Client: The target is a Streptomyces tetratricopeptide repeat protein: MRAGTWRTLGDLQQTVAAFERALALDPANWSLYLDLADVRAEQGDFASAVRLVDQGRGYEPAELSLRAAGAAYRARLTGSPADLSELVELAPDLPNDSYRDLLFDHACAGPALPAELVAAARRVQTG

The starting minibinder is: MRRLSREQRRELRQLRFQYYLFFFMYIMRERRAEREGATRPERRRMFILSRALFHLEAAIDRFA

Here is the predicted structure of the unmutated complex.
């Protein structure tokens, strides 16, 4: 037994397991795909995050949270100014401030994004 | 209200244990955040944990 390994409350592996168990019970639940995508983003795996958002959109194509997450994670993955702009357009209609902050934190860390565009996006995040 | 099989009662106990463990850990982090502040990654992880709690509660409610 590996007695020297410990994990904090934020252990992302344990949350993945919980989400995957829930998804096995309710495989068409679009929000579980979104929640898994958010964990993958915290792990730094934005390619998987985009793929999971796309899977959720297969069940609920018009869902605002999925569209915003897709924009944020594509912006982070590829540094696309167009995707960051899409997130900025969608953000005022997102109802949860904590989730809006989560998406902007990832999107604004995109590696090739112009600093002025990032600053403008951060103003929308905080406004 | 349905009567639960022995296996369903075991599953419900396991789900409740997981829920209370995550809930306790969430509260501990929330109290620390109030005293000392929270970094942006810590806030994101707390949000994710709250989503896990939501889905655990929904799973528990399926036994009602």
């Amino acid at each position: 037994m590996r007695a020297g390994t410990w994990r904090t409350l934020g252990d992302l592996q344990q949350t993945v397991a919980a989400f995957e168990r829930a998804l096995a019970l309710d495989p068409a639940n679009w929000s579980l795909y979104l929640d898994l995508a958010d964990v993958r983003a915290e792990q730094g795996d934005f390619a998987s995050a985009v793929r999971l958002v796309d899977q959720g959109r297969g069940y609920e194509p018009a869902e605002l949270s999925l569209r915003a997450a897709g924009a944020a994670y594509r912006a982070r993955l590829t540094g696309s100014p167009a995707d960051l702009s899409e997130l900025v357009e969608l953000a005022p209609d997102l109802p949860n401030d904590s989730y809006r902050d989560l998406l902007f934190d990832h999107a604004c860390a995109g590696p090739a994004l112009p600093a002025e565009l990032v600053a403008a996006a951060r103003r929308v995040q905080t406004g | 209200m349905r009567r639960l099989s022995r296996e369903q009662r075991r599953e419900l106990r396991q789900l409740r244990f997981q829920y209370y463990l995550f809930f306790f850990m969430y509260i501990m982090r929330e109290r620390r955040a109030e005293r000392e502040g929270a970094t942006r990654p810590e806030r994101r992880r707390m949000f994710i944990l709250s989503r896990a709690l939501f889905h655990l509660e929904a799973a528990i409610d399926r036994f009602a």

Consultant: Every structure and binding effect here is computed, so however believable, none is a measurement.

Client: What does the binder swap L15F do?

Consultant: It brings a large predicted gain and becomes the running best. On the binder's first helix, L15 has no steady contact, whereas F15 rests against target R21, A22 and L25. The larger ring probably reaches a nonpolar patch that leucine misses.

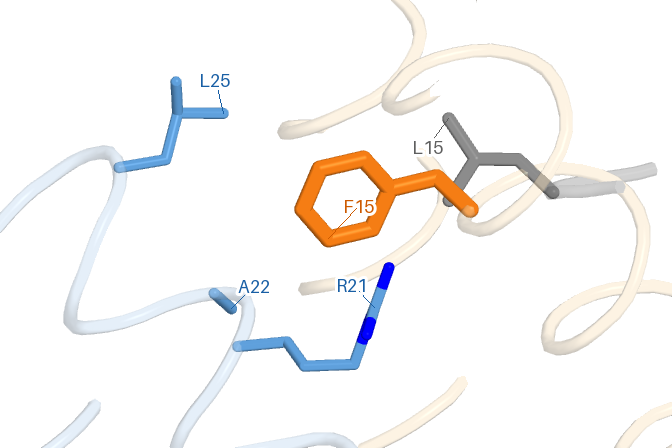
Binder L15F with target R21, A22 and L25; the old side chain is gray, the new one orange and the target's residues blue. The close-ups each come from a single predicted structure, whose polar contacts are dashed; only those that persist from model to model count as bonds in the text.

Client: How about R44Q with R51A?

Consultant: Predicted binding is far weaker. On the second helix, R44 forms salt bridges with target E42 and D105, and R51 with D35. The variant cannot be placed confidently on the target. Losing charge pairs is a likely cause, though neither swap can be singled out.

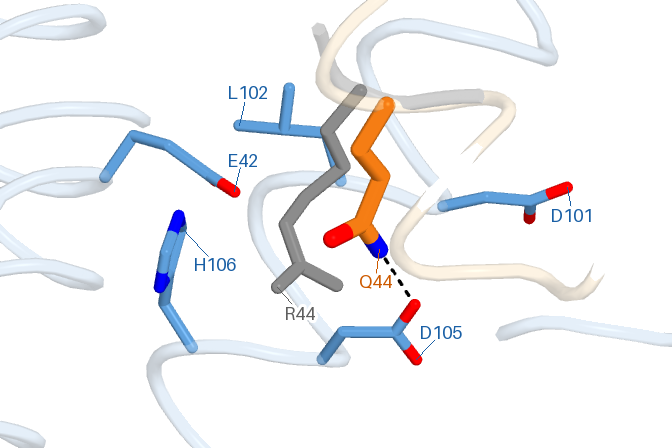
R44Q beside target E42, L102, D105 and H106.

Client: And L21M with R45L?

Consultant: The pair comes out ahead in the prediction, and both carry forward. Binder L21 grazes target Q14, and M21 makes no steady contact here. Binder position 45 gives up a salt bridge with target D11 but lies against T8, D11 and L12. Leucine may suit that partly nonpolar surface, but the credit cannot be divided.

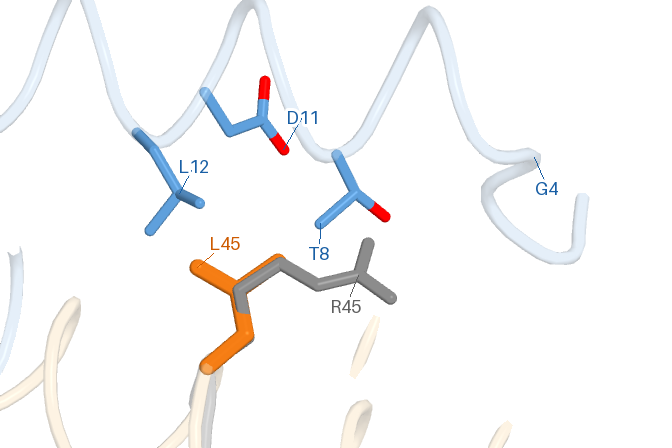
R45L beside target T8, D11 and L12.

Client: What happens with the binder's E42M?

Consultant: It is far inferior by the score. The glutamate, on the second helix, pairs with target R2, while methionine leaves no reliable pose. Losing that charge may matter, although the pairing does not persist in later designs that keep E42.

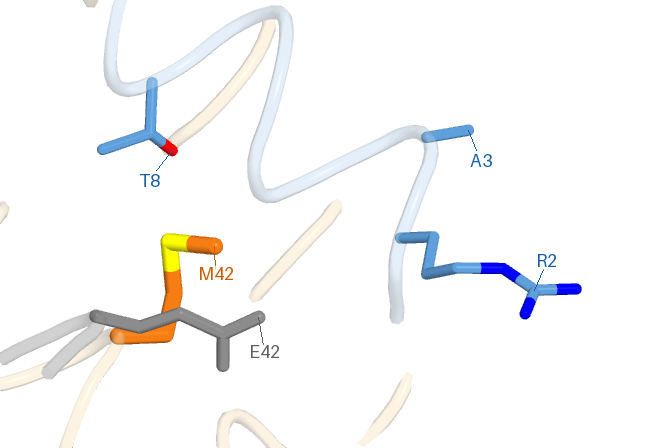
Binder E42M near target R2, A3 and T8.

Client: What about Q14I on the binder?

Consultant: The prediction is essentially level, so glutamine stays. Isoleucine keeps the contact with target R21 but cannot keep the hydrogen bond, which suggests that bond contributes little.

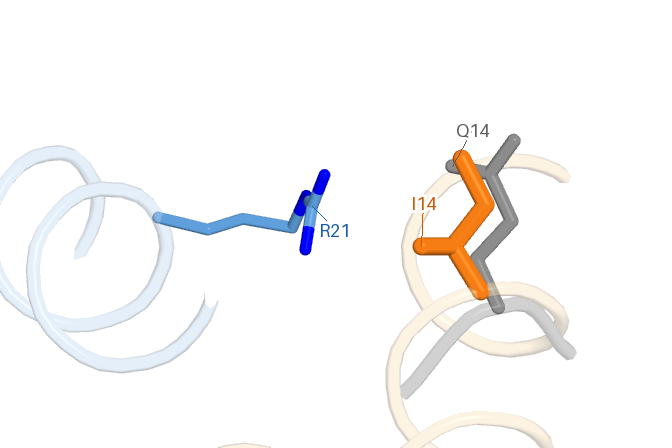
Binder Q14I beside target R21.

Client: How does R44Y fare?

Consultant: It is predicted to impair binding severely. Tyrosine hydrogen-bonds to target D105 and the backbone of D101 and L102, but loses arginine's salt bridges with target E42 and D105 and its contact with H106. Neutral hydrogen bonds seem a poor replacement for positive charge between these acids.

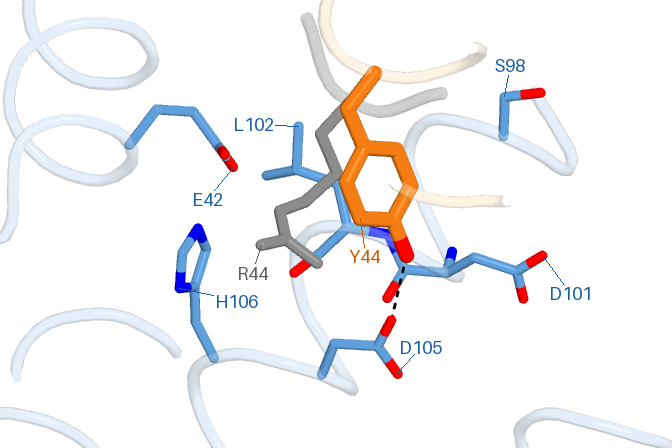
R44Y among target E42, D101, L102, D105 and H106.

Client: And Q18D?

Consultant: Predicted binding is stronger, and this becomes the running best. On the first helix, Q18 touches target A18 and hydrogen-bonds to target R21; aspartate instead forms a salt bridge with that arginine. The charge pairing apparently outweighs the losses, which include binder Q14's hydrogen bond to R21.

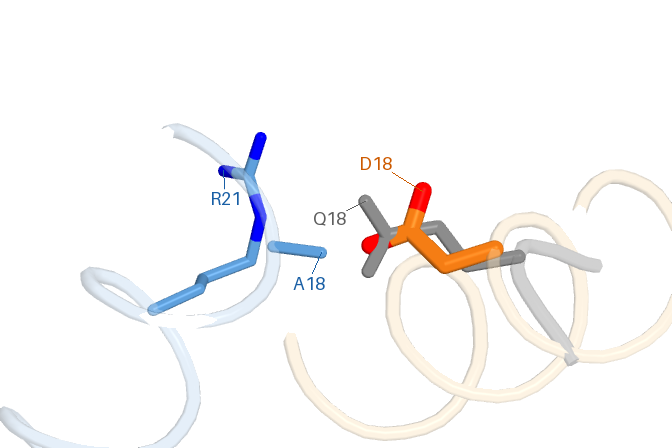
Binder Q18D beside target A18 and R21.

Client: What comes of the binder's E42Q with F47R?

Consultant: A large predicted loss, with no trustworthy pose. Binder E42 has no steady contact by now, while F47 leans on target Y99. Arginine may suit that aromatic neighbor poorly, or the glutamate may matter indirectly; the pair cannot tell us which.

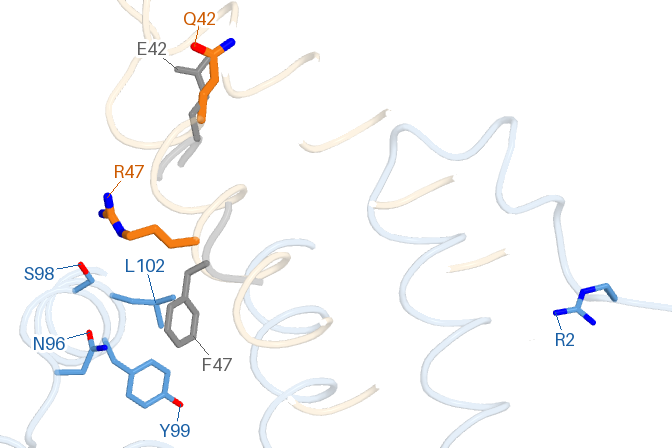
Binder F47R and E42Q, with target R2, S98, Y99 and L102.

Client: What does A38P do?

Consultant: Predicted binding hardly moves, so alanine stays. Neither residue in this binder loop holds a target contact. Binder R40 and R43 gain salt bridges with target D101, without evident benefit.

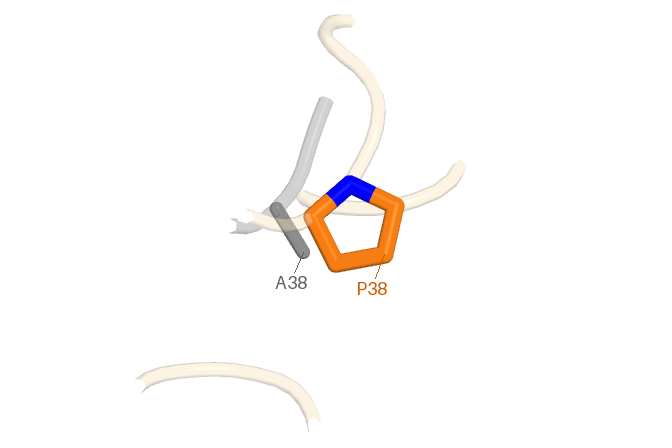
Binder A38P, with no target residue close enough to draw.

Client: And M25R?

Consultant: It falls far behind in the prediction. On the first helix, M25 sits against target D11. Arginine forms a salt bridge there, but the pose shifts and binder F15 loses target A22 and L25. New charge pairs, there and elsewhere, seemingly cannot repay that lost packing.

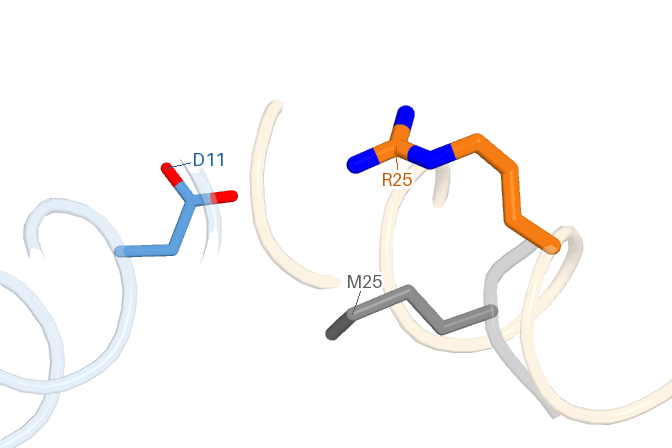
Binder M25R beside target D11, with the old binder laid onto the new pose.

Client: How about F47L?

Consultant: It ties, roughly, by the score and is not kept. Leucine holds the contact with target Y99 and adds S98, so an aromatic ring appears unnecessary here.

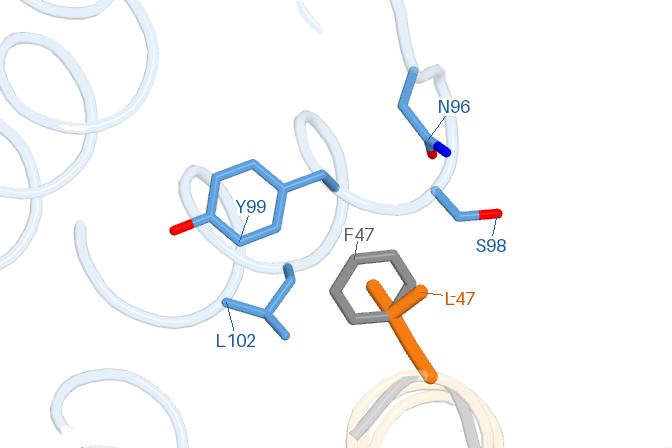
F47L near target S98, Y99 and L102.

Client: What about M25Y with R51Q?

Consultant: Together they are predicted to impair binding greatly. Binder M25 touches target D11 and R51 pairs with target D35, but the variant has no dependable pose. Tyrosine's bulk, the missing charge or both could be responsible.

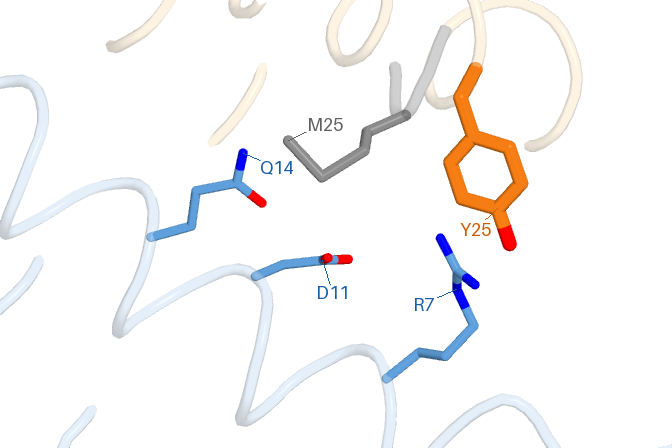
Binder M25Y near target R7, D11 and Q14.

Client: And F63Y?

Consultant: There is no real predicted change, so phenylalanine stays. Near the end of the binder's second helix, either ring lies against target L25, and the hydroxyl finds no partner.

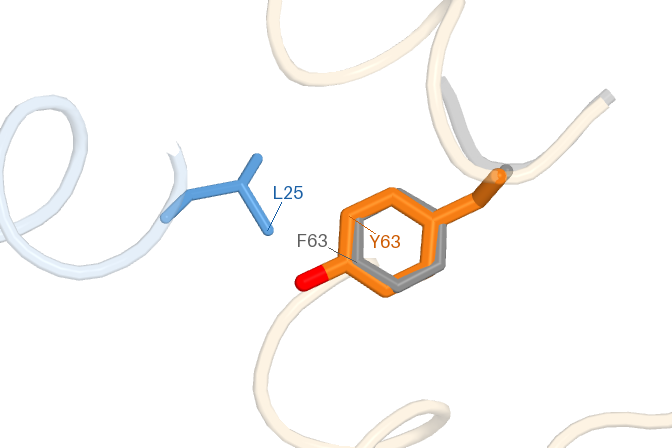
F63Y beside target L25.

Client: How do R29Q and R40Y fare together?

Consultant: They are inferior by the score. Binder R29 loses its salt bridge with target D11. Binder Y40 trades a salt bridge with target D105 for hydrogen bonds to that residue and the nearby backbone, and binder R44 loses hold of D105 and H106. Reduced charge pairing could explain it, but neither swap is isolated.

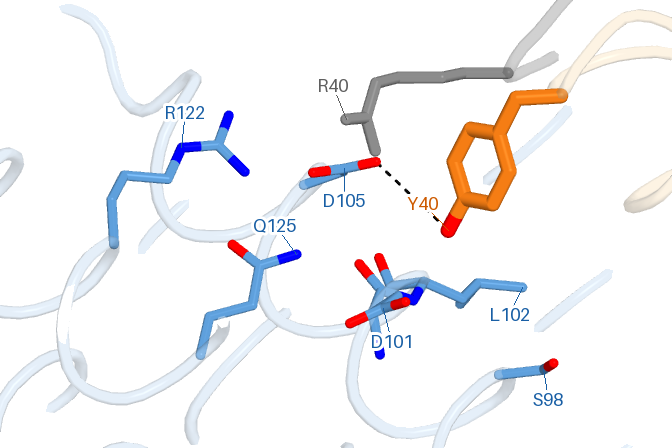
R40Y among target D101, L102, D105 and R122.

Client: What does R62N do?

Consultant: Predicted binding is about the same, and arginine stays. Asparagine still touches target L25 but loses the hydrogen bond to its backbone and the salt bridge with D26. Those polar contacts look dispensable.

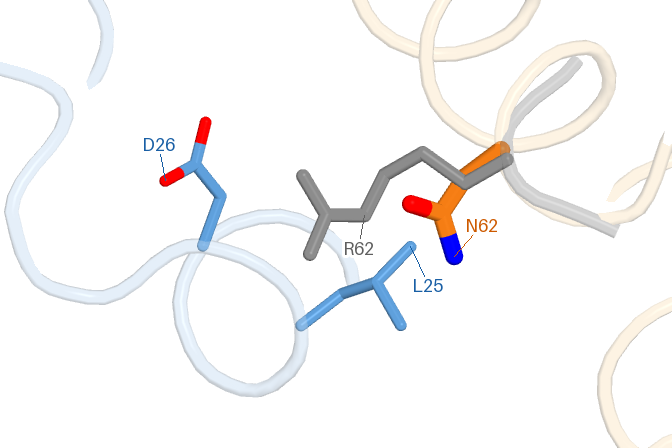
R62N beside target L25 and D26.

Client: And F15P with A59N?

Consultant: That variant comes out well behind in the prediction. Binder P15 loses the ring's contacts with target R21, A22 and L25, and proline may also disturb the helix. Binder N59, like the alanine, only brushes the target. I suspect the proline more, though the swaps come together.

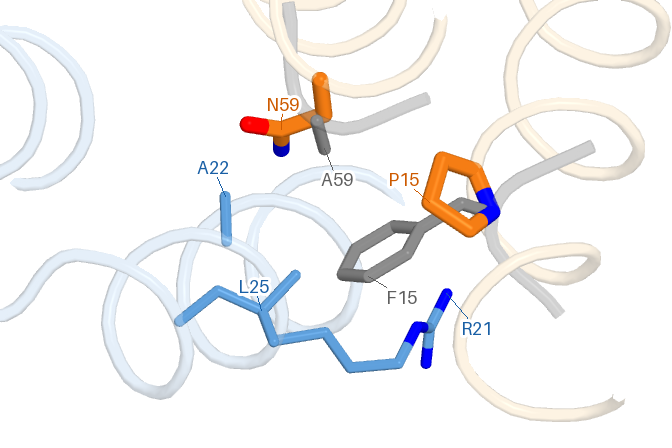
Binder F15P and A59N, with target R21, A22 and L25.

Client: What about F47Y?

Consultant: It leaves the prediction virtually unchanged and is not kept. Tyrosine retains target Y99 and also reaches L102, again suggesting a tolerant position.

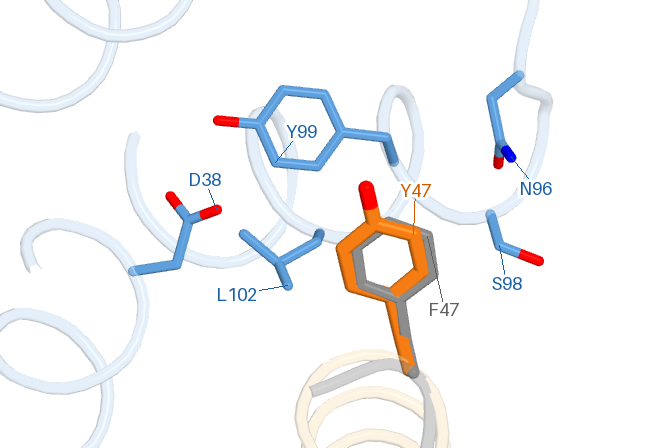
F47Y near target S98, Y99 and L102.

Client: Which design is best overall?

Consultant: The one carrying L15F, Q18D, L21M and R45L, with far stronger predicted binding than the start and a confidently modelled interface: MRRLSREQRRELRQFRFDYYMFFFMYIMRERRAEREGATRPERRLMFILSRALFHLEAAIDRFA

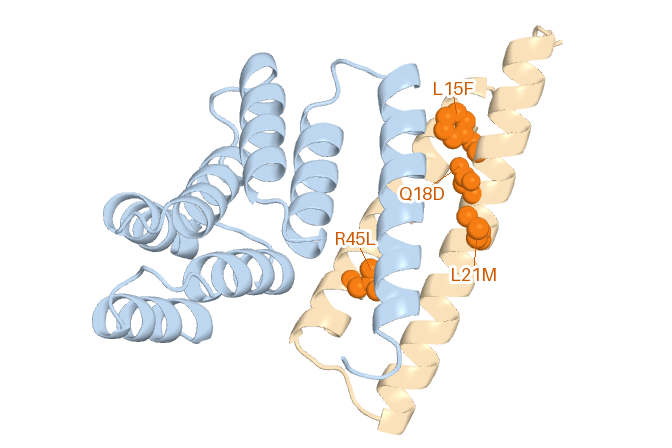
The final complex, target pale blue and binder pale orange, with side chains that differ from the start as orange spheres.

Client: So what does this target want from a binder?

Consultant: The predictions favor phenylalanine at binder position 15, covering target R21, A22 and L25, and aspartate at 18, pairing with R21. They favor arginine at 44, between target E42 and D105. Binder arginines 29, 40 and 51 also face target acids and look worth keeping, though they are only changed in paired swaps, as are the favored M21 and L45.

Binder F22, I48, A52 and H55 supply further packing, against target A18, V39 and F19 among others, but are never varied. Binder position 47 accepts phenylalanine, leucine or tyrosine, and 14, 38, 62 and 63 each tolerate the swap tried.

The predictions argue against removing the charge at binder 44, replacing binder M25 with arginine, or replacing binder E42, despite its lack of a lasting contact. Proline at binder 15 and tyrosine at 25 are also suspect. Above all, they disfavor new polar contacts that cost the packing around F15 or the charge pairing around R44.